# Antibody Fv variants against a PRC-barrel domain containing protein

Target, a PRC-barrel domain containing protein (possibly one domain of it): MDEVEFMRGRVYGADHDSPGPRAGRAYAHLVGGPLDGLLLDVTDLTGEERGRPVALATEIGRYGAGGRSAYAPRPGDPRRFDWRGDVP

Starting Fv: VH: EVQLVQSGAEVKKPGSSVKVSCKASGGSFKLSRHSWVRQAPGQGLEWMGGILTLVGSINYAQKFQGRVTITADESTSTAYMELSSLRSEDTAVYYCARFSNDPKSYPSWGQGTLVTVSS VL: NFMLTQPHSVSESPGKTVTISCTRSSGLIKGGFVYWYQQRPGSAPTTVIYRNSNRPSGVPDRFSGSIDSSSNSASLTISGLKTEDEADYYCQSYDEYITVWVFGGGTKLTVL

The site centred on a target loop at T43–T46 and the helix at G47–R50, a stretch made acidic by D44, E48 and E49. Around it lay Y12, the basic R22, R25 and R52, and strand residues including L40, D41 and V54.

Binder residues carry H: (heavy) or L: (light), target residues have no prefix, and numbering is sequential along each chain. All structures and effects came from computed predictions, and none was measured. Each mutant was built on and compared with the template, the best design so far, which was replaced only where stated.

1. L:G31→N on the binder left predicted binding about level with the template. Neither residue made a steady target contact from this CDR-L1 position, which probably explains the indifference. Glycine stayed.

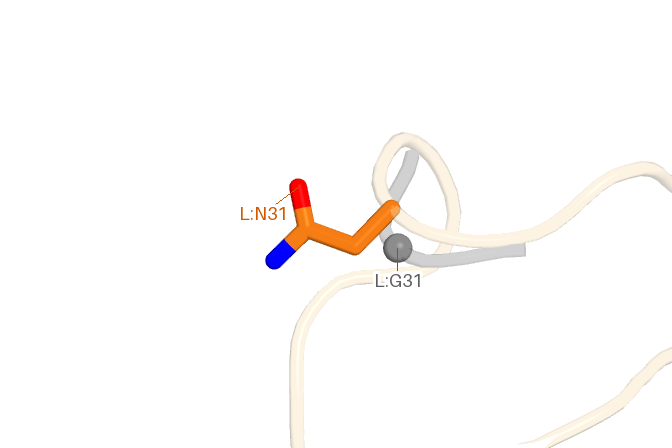
L:G31→N, with the old side chain gray and the new one orange; target residues, blue in close-ups, are too distant to be drawn here. Dashes in these pictures mark polar contacts in a single prediction; the discussion ignores those that don't recur across predictions.

2. H:S57→D rendered the binder far less potent in predicted binding. The CDR-H2 serine had rested against E49 and hydrogen-bonded to it, whereas the mutant could not be placed reliably. Two neighbouring carboxylates would be expected to repel.

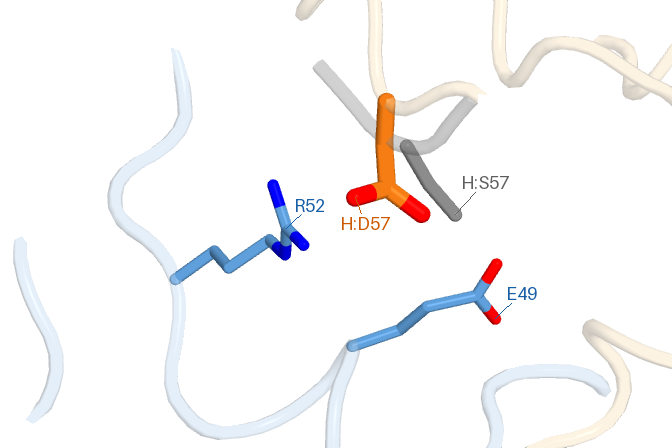
H:S57→D laid onto the template pose, with target E49 and R52.

3. With the template as the baseline, H:R33→G + H:N101→V + L:T99→I sharply lowered predicted affinity. H:R33 had formed a salt bridge with E49 and a hydrogen bond to the D44 backbone. H:N101 had bonded to R25 and D41, and L:T99 to T46. No dependable complex emerged, plausibly because several polar groups vanished together, but their shares cannot be separated.

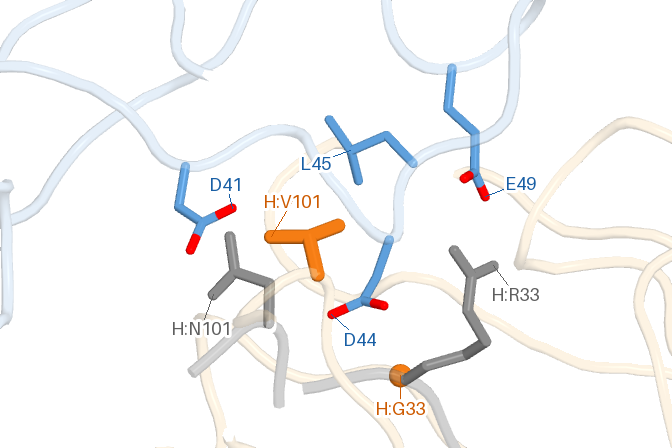
H:N101→V and H:R33→G laid onto the template pose, with target D41, D44, L45 and E49.

4. Following L:R51→Y, the binder was expected to bind far less tightly. The CDR-L2 arginine had paired with D44 while sitting near the like-charged R25. Tyrosine left the docking uncertain, suggesting that the salt bridge outweighed any repulsion.

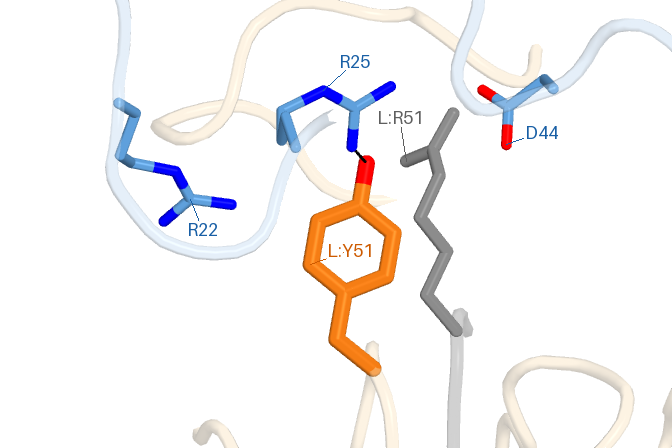
L:R51→Y with target R22, R25 and D44.

5. For L:T99→I, predicted affinity was greatly diminished. The CDR-L3 threonine had hydrogen-bonded to T46 and lain against T46 and E49, and no clear binding mode survived its replacement. Isoleucine is also β-branched but is larger and lacks a hydroxyl, so the lost bond or added bulk was probably responsible.

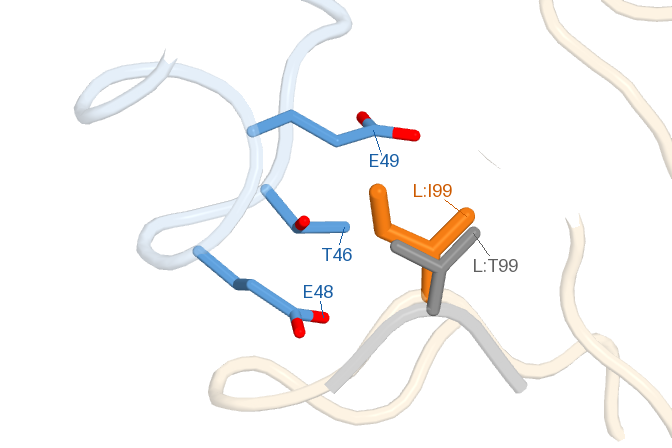
L:T99→I laid onto the template pose, with target T46, E48 and E49.

6. Mutant H:K30→I was predicted to be strongly affinity-lowering. The CDR-H1 lysine had been close to R68, so removing its charge might have eased repulsion, yet the mutant had no trustworthy placement. The contacts do not explain this.

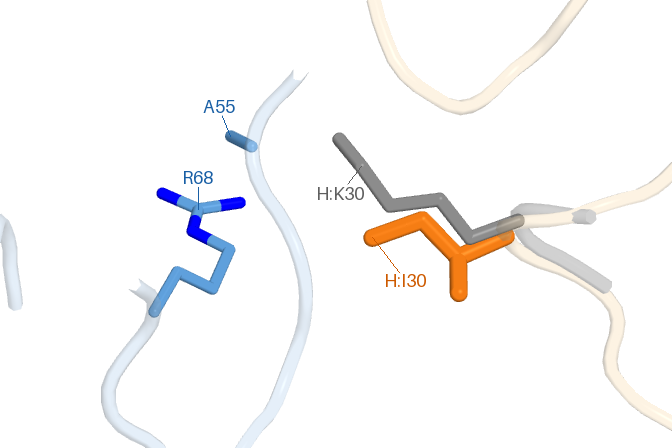
H:K30→I laid onto the template pose, with target A55 and R68.

7. H:V55→L on the binder brought predicted binding down against the template. Valine in CDR-H2 had nestled among E49, R52 and V54, while the leucine complex was poorly defined. The longer, differently branched side chain may have fitted that space less well.

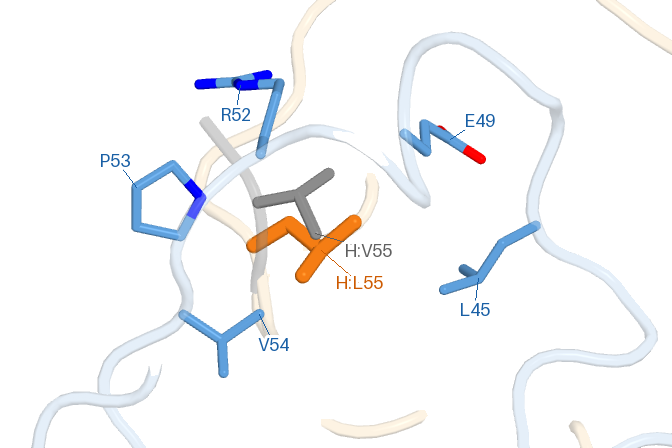
H:V55→L with target L45, E49, R52, P53 and V54.

8. L:Y97→R rendered the binder more potent in predicted binding. The CDR-L3 tyrosine had covered G47 and used its backbone to bond with T46 and E48. Arginine only grazed E48, but neighbouring L:E96 gained a backbone-to-backbone hydrogen bond with E48. The benefit may therefore have come from how the loop settled, more than from charge pairing. This mutant became the template.

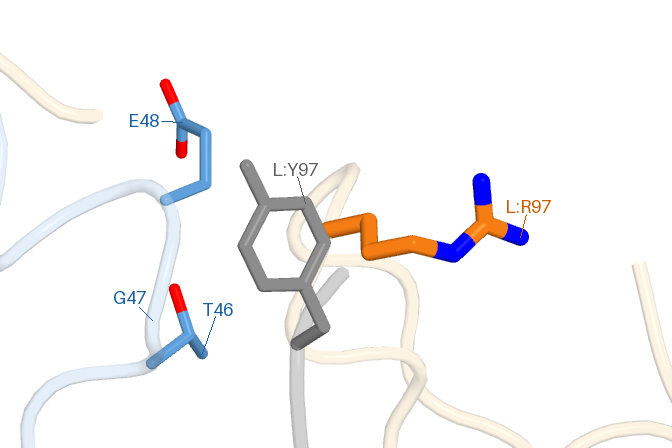
L:Y97→R with target T46, G47 and E48.

9. Against the new template, H:K30→Y steeply lowered computed affinity. The lysine, still near R68, had now been hydrogen-bonded to the A55 backbone. Tyrosine gave no reliable arrangement, perhaps because a rigid ring could not stand in for a flexible, amine-tipped chain.

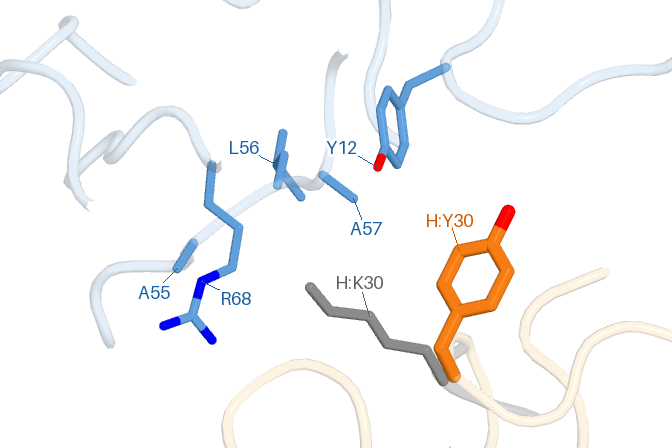
H:K30→Y laid onto the template pose, with target Y12, A55, L56, A57 and R68.

10. Following L:E96→I, the binder was predicted to hold the target much less tightly. The glutamate had leaned on T46 and bonded backbone to backbone with G47 and E48, whereas the mutant's position was unresolved. Those bonds need no particular side chain, so β-branched isoleucine may have acted by distorting CDR-L3.

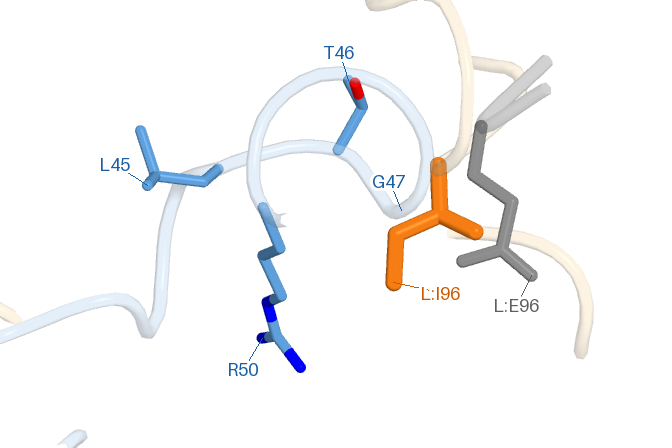
L:E96→I laid onto the template pose, with target L45, T46, G47 and R50.

11. For H:R33→H + H:V55→I + H:S57→T, modelled affinity fell far below the template's. All three original residues had contacted E49, and the mutant did not dock convincingly. Histidine, shorter and mostly neutral, would struggle to keep the salt bridge, though crowding by the other changes is also possible.

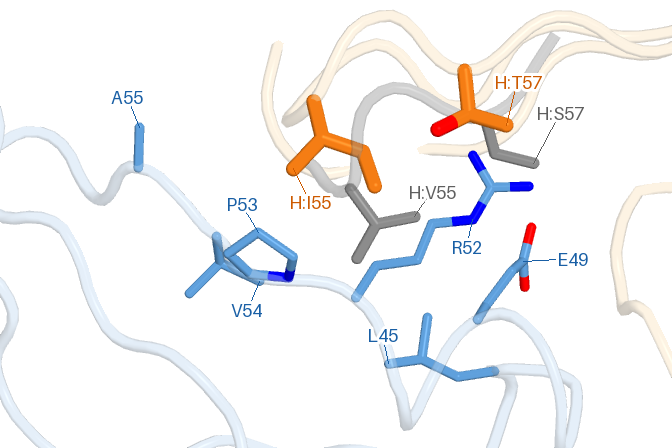
H:V55→I and H:S57→T laid onto the template pose, with target L45, E49, R52, P53, V54 and A55.

12. Mutant H:N101→Y + L:R51→K + L:R97→N was computed to be severely affinity-lowering. H:N101 in CDR-H3 had hydrogen-bonded to R25 and the D41 backbone, L:R51 had paired with D44, and L:R97 had hardly reached E48. The new contacts could not be established. Tyrosine's bulk or lysine's shorter reach could have mattered, but no change was isolated.

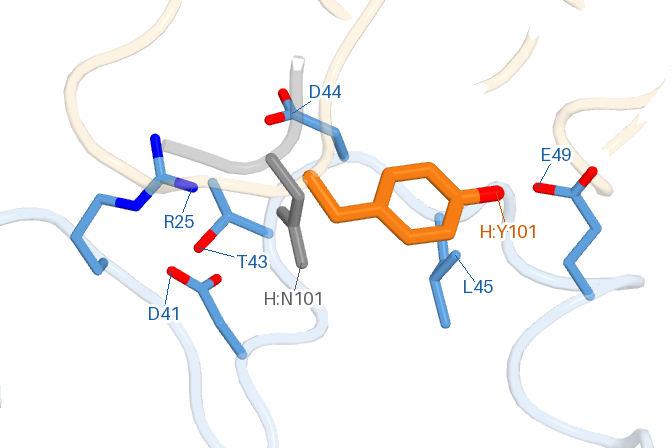
H:N101→Y laid onto the template pose, with target R25, D41, T43, D44, L45 and E49.

13. H:L31→S + H:N59→H + L:R97→E on the binder moved predicted binding up. H:N59 in CDR-H2 had only brushed R52, while histidine hydrogen-bonded to E48 and pressed against E49. Serine at H:31 traded leucine's packing with Y12 for glancing contacts with R22, R25, D41 and D44. L:97 still just skimmed E48 despite its reversed charge. The pose shifted, bringing H:L52 onto D44 and L45 and moving H:L54 from V54 to Y12, while H:K30 lost its A55 bond and H:V55 left E49. The histidine's contacts and the repacking may both have helped, but no single change can be credited. All three entered the template.

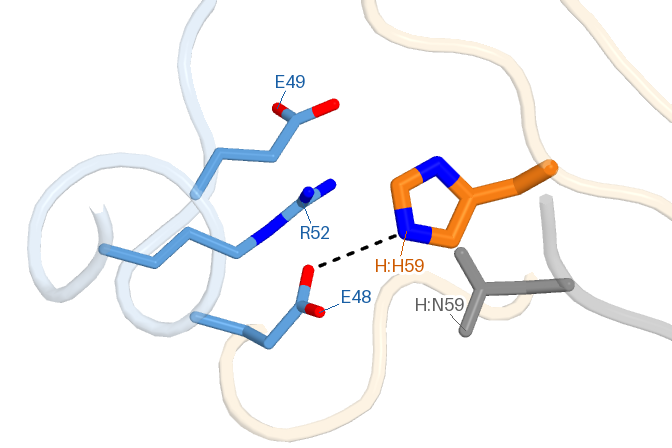
H:N59→H with target E48, E49 and R52.

14. H:S31→G + H:L52→Y + L:I98→T rendered the binder much less potent in modelled binding. H:S31 and L:I98 had made only marginal contacts, whereas H:L52 in CDR-H2 had sat against D44 and L45. No credible complex was obtained. An oversized ring at H:52 is a plausible cause, although the other changes could have altered their loops.

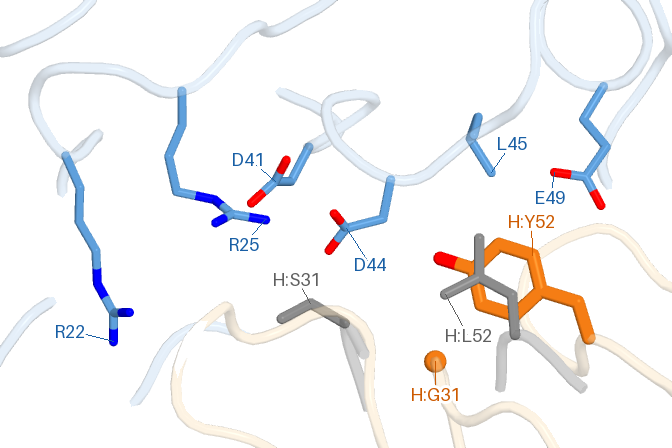
H:L52→Y and H:S31→G with target R22, R25, D41, D44, L45 and E49.

15. Relative to the template, H:L52→T + H:H59→N + H:P103→G greatly lowered expected affinity. The leucine had contacted D44 and L45, the histidine E48 and E49, and the CDR-H3 proline G24. The mutant's orientation was uncertain. Smaller side chains and a more flexible loop may together have loosened the fit.

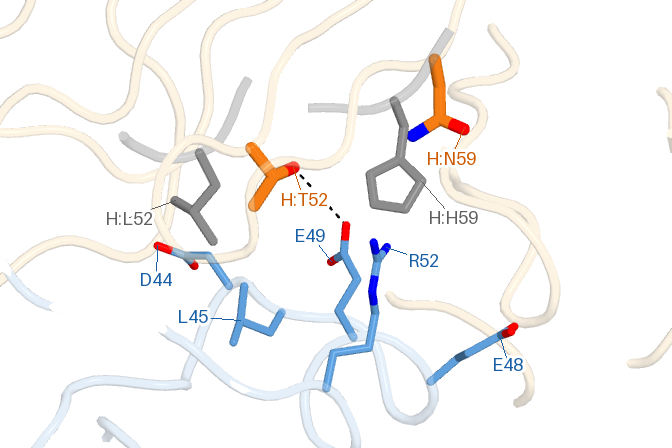
H:L52→T and H:H59→N with target D44, L45, E48, E49 and R52.

16. Following H:S31→T + H:L54→H + H:D102→G, the binder was predicted to bind far more weakly. H:S31 had been peripheral, but H:L54 had packed against Y12, L40 and D41, and H:D102 had formed a salt bridge with R25. No firm placement remained. Losing either the hydrophobic packing or the charge pair could account for this.

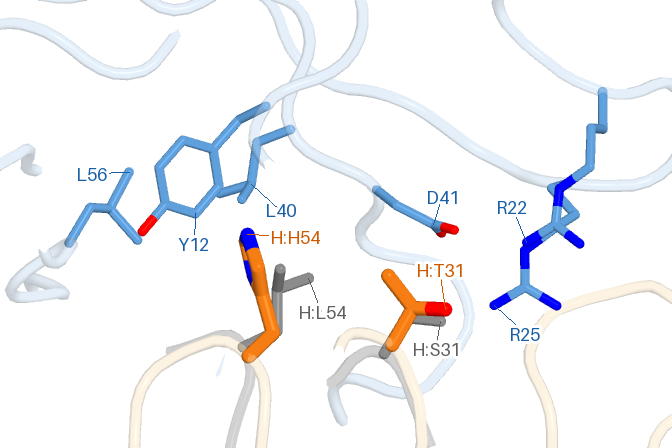
H:L54→H and H:S31→T laid onto the template pose, with target Y12, R22, R25, L40, D41 and L56.

17. For H:K30→Y on this template, predicted affinity was diminished. Lysine had both lain against Y12 and hydrogen-bonded to it, and tyrosine kept only the packing. CDR-H2 contacts also changed: H:L52 left D44, H:L54 exchanged Y12 and D41 for V54, and H:V55 gained E49 and R52. The gains apparently did not offset the losses, and lysine stayed.

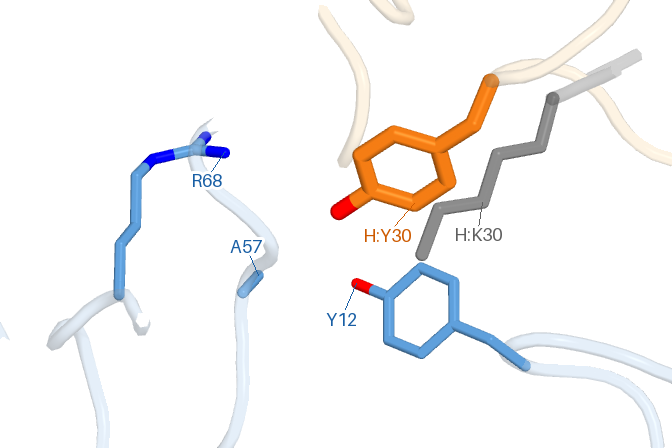
H:K30→Y with target Y12, A57 and R68.

The best design was mutant 13, which differed from the start by H:L31→S + H:N59→H + L:Y97→E. Its predicted binding was far better than that of the starting Fv, and its interface was modelled with moderate confidence.

Final Fv: VH: EVQLVQSGAEVKKPGSSVKVSCKASGGSFKSSRHSWVRQAPGQGLEWMGGILTLVGSIHYAQKFQGRVTITADESTSTAYMELSSLRSEDTAVYYCARFSNDPKSYPSWGQGTLVTVSS VL: NFMLTQPHSVSESPGKTVTISCTRSSGLIKGGFVYWYQQRPGSAPTTVIYRNSNRPSGVPDRFSGSIDSSSNSASLTISGLKTEDEADYYCQSYDEEITVWVFGGGTKLTVL

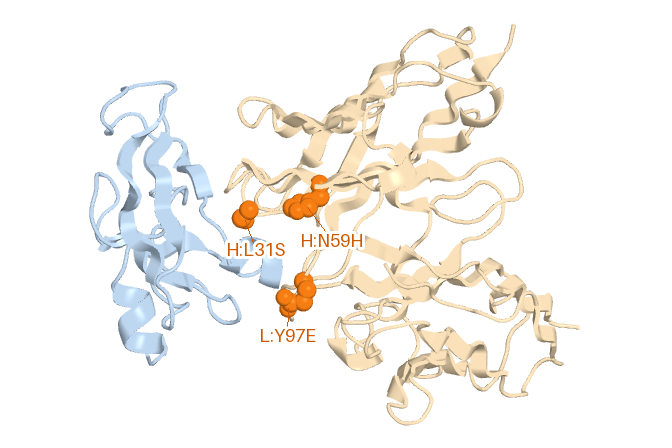
The final complex, with the target pale blue, the binder pale orange and the side chains that differ from the start as orange spheres.

Against this target, the predictions favored hydrogen-bond donors and positive charge facing the acidic D44–E49 stretch. Single changes supported a small hydroxyl residue at H:57 for E49 and at L:99 for T46. They also supported arginine at L:51, although its D44 salt bridge was not among the final contacts. Arginine at H:33 and histidine at H:59 engaged E49 and E48, but were tested only in combinations.

Beside that polar core, the favored design placed aliphatic H:L52, H:L54 and H:V55 against Y12, L40, L45, V54 and L56. In CDR-H3, H:S100 and H:N101 bonded to the T43–D44 loop, H:D102 paired with R25, and H:P103 rested on G24. Of these positions, only H:55 was varied alone. The predictions also preferred lysine at H:30, finally bonded to Y12, and glutamate at L:96, whose backbone met the start of the helix. L:97 needed no aromatic ring.

The predictions disfavored an acid at H:57, leucine at H:55, isoleucine at L:96 or L:99, tyrosine at L:51, and either isoleucine or tyrosine at H:30.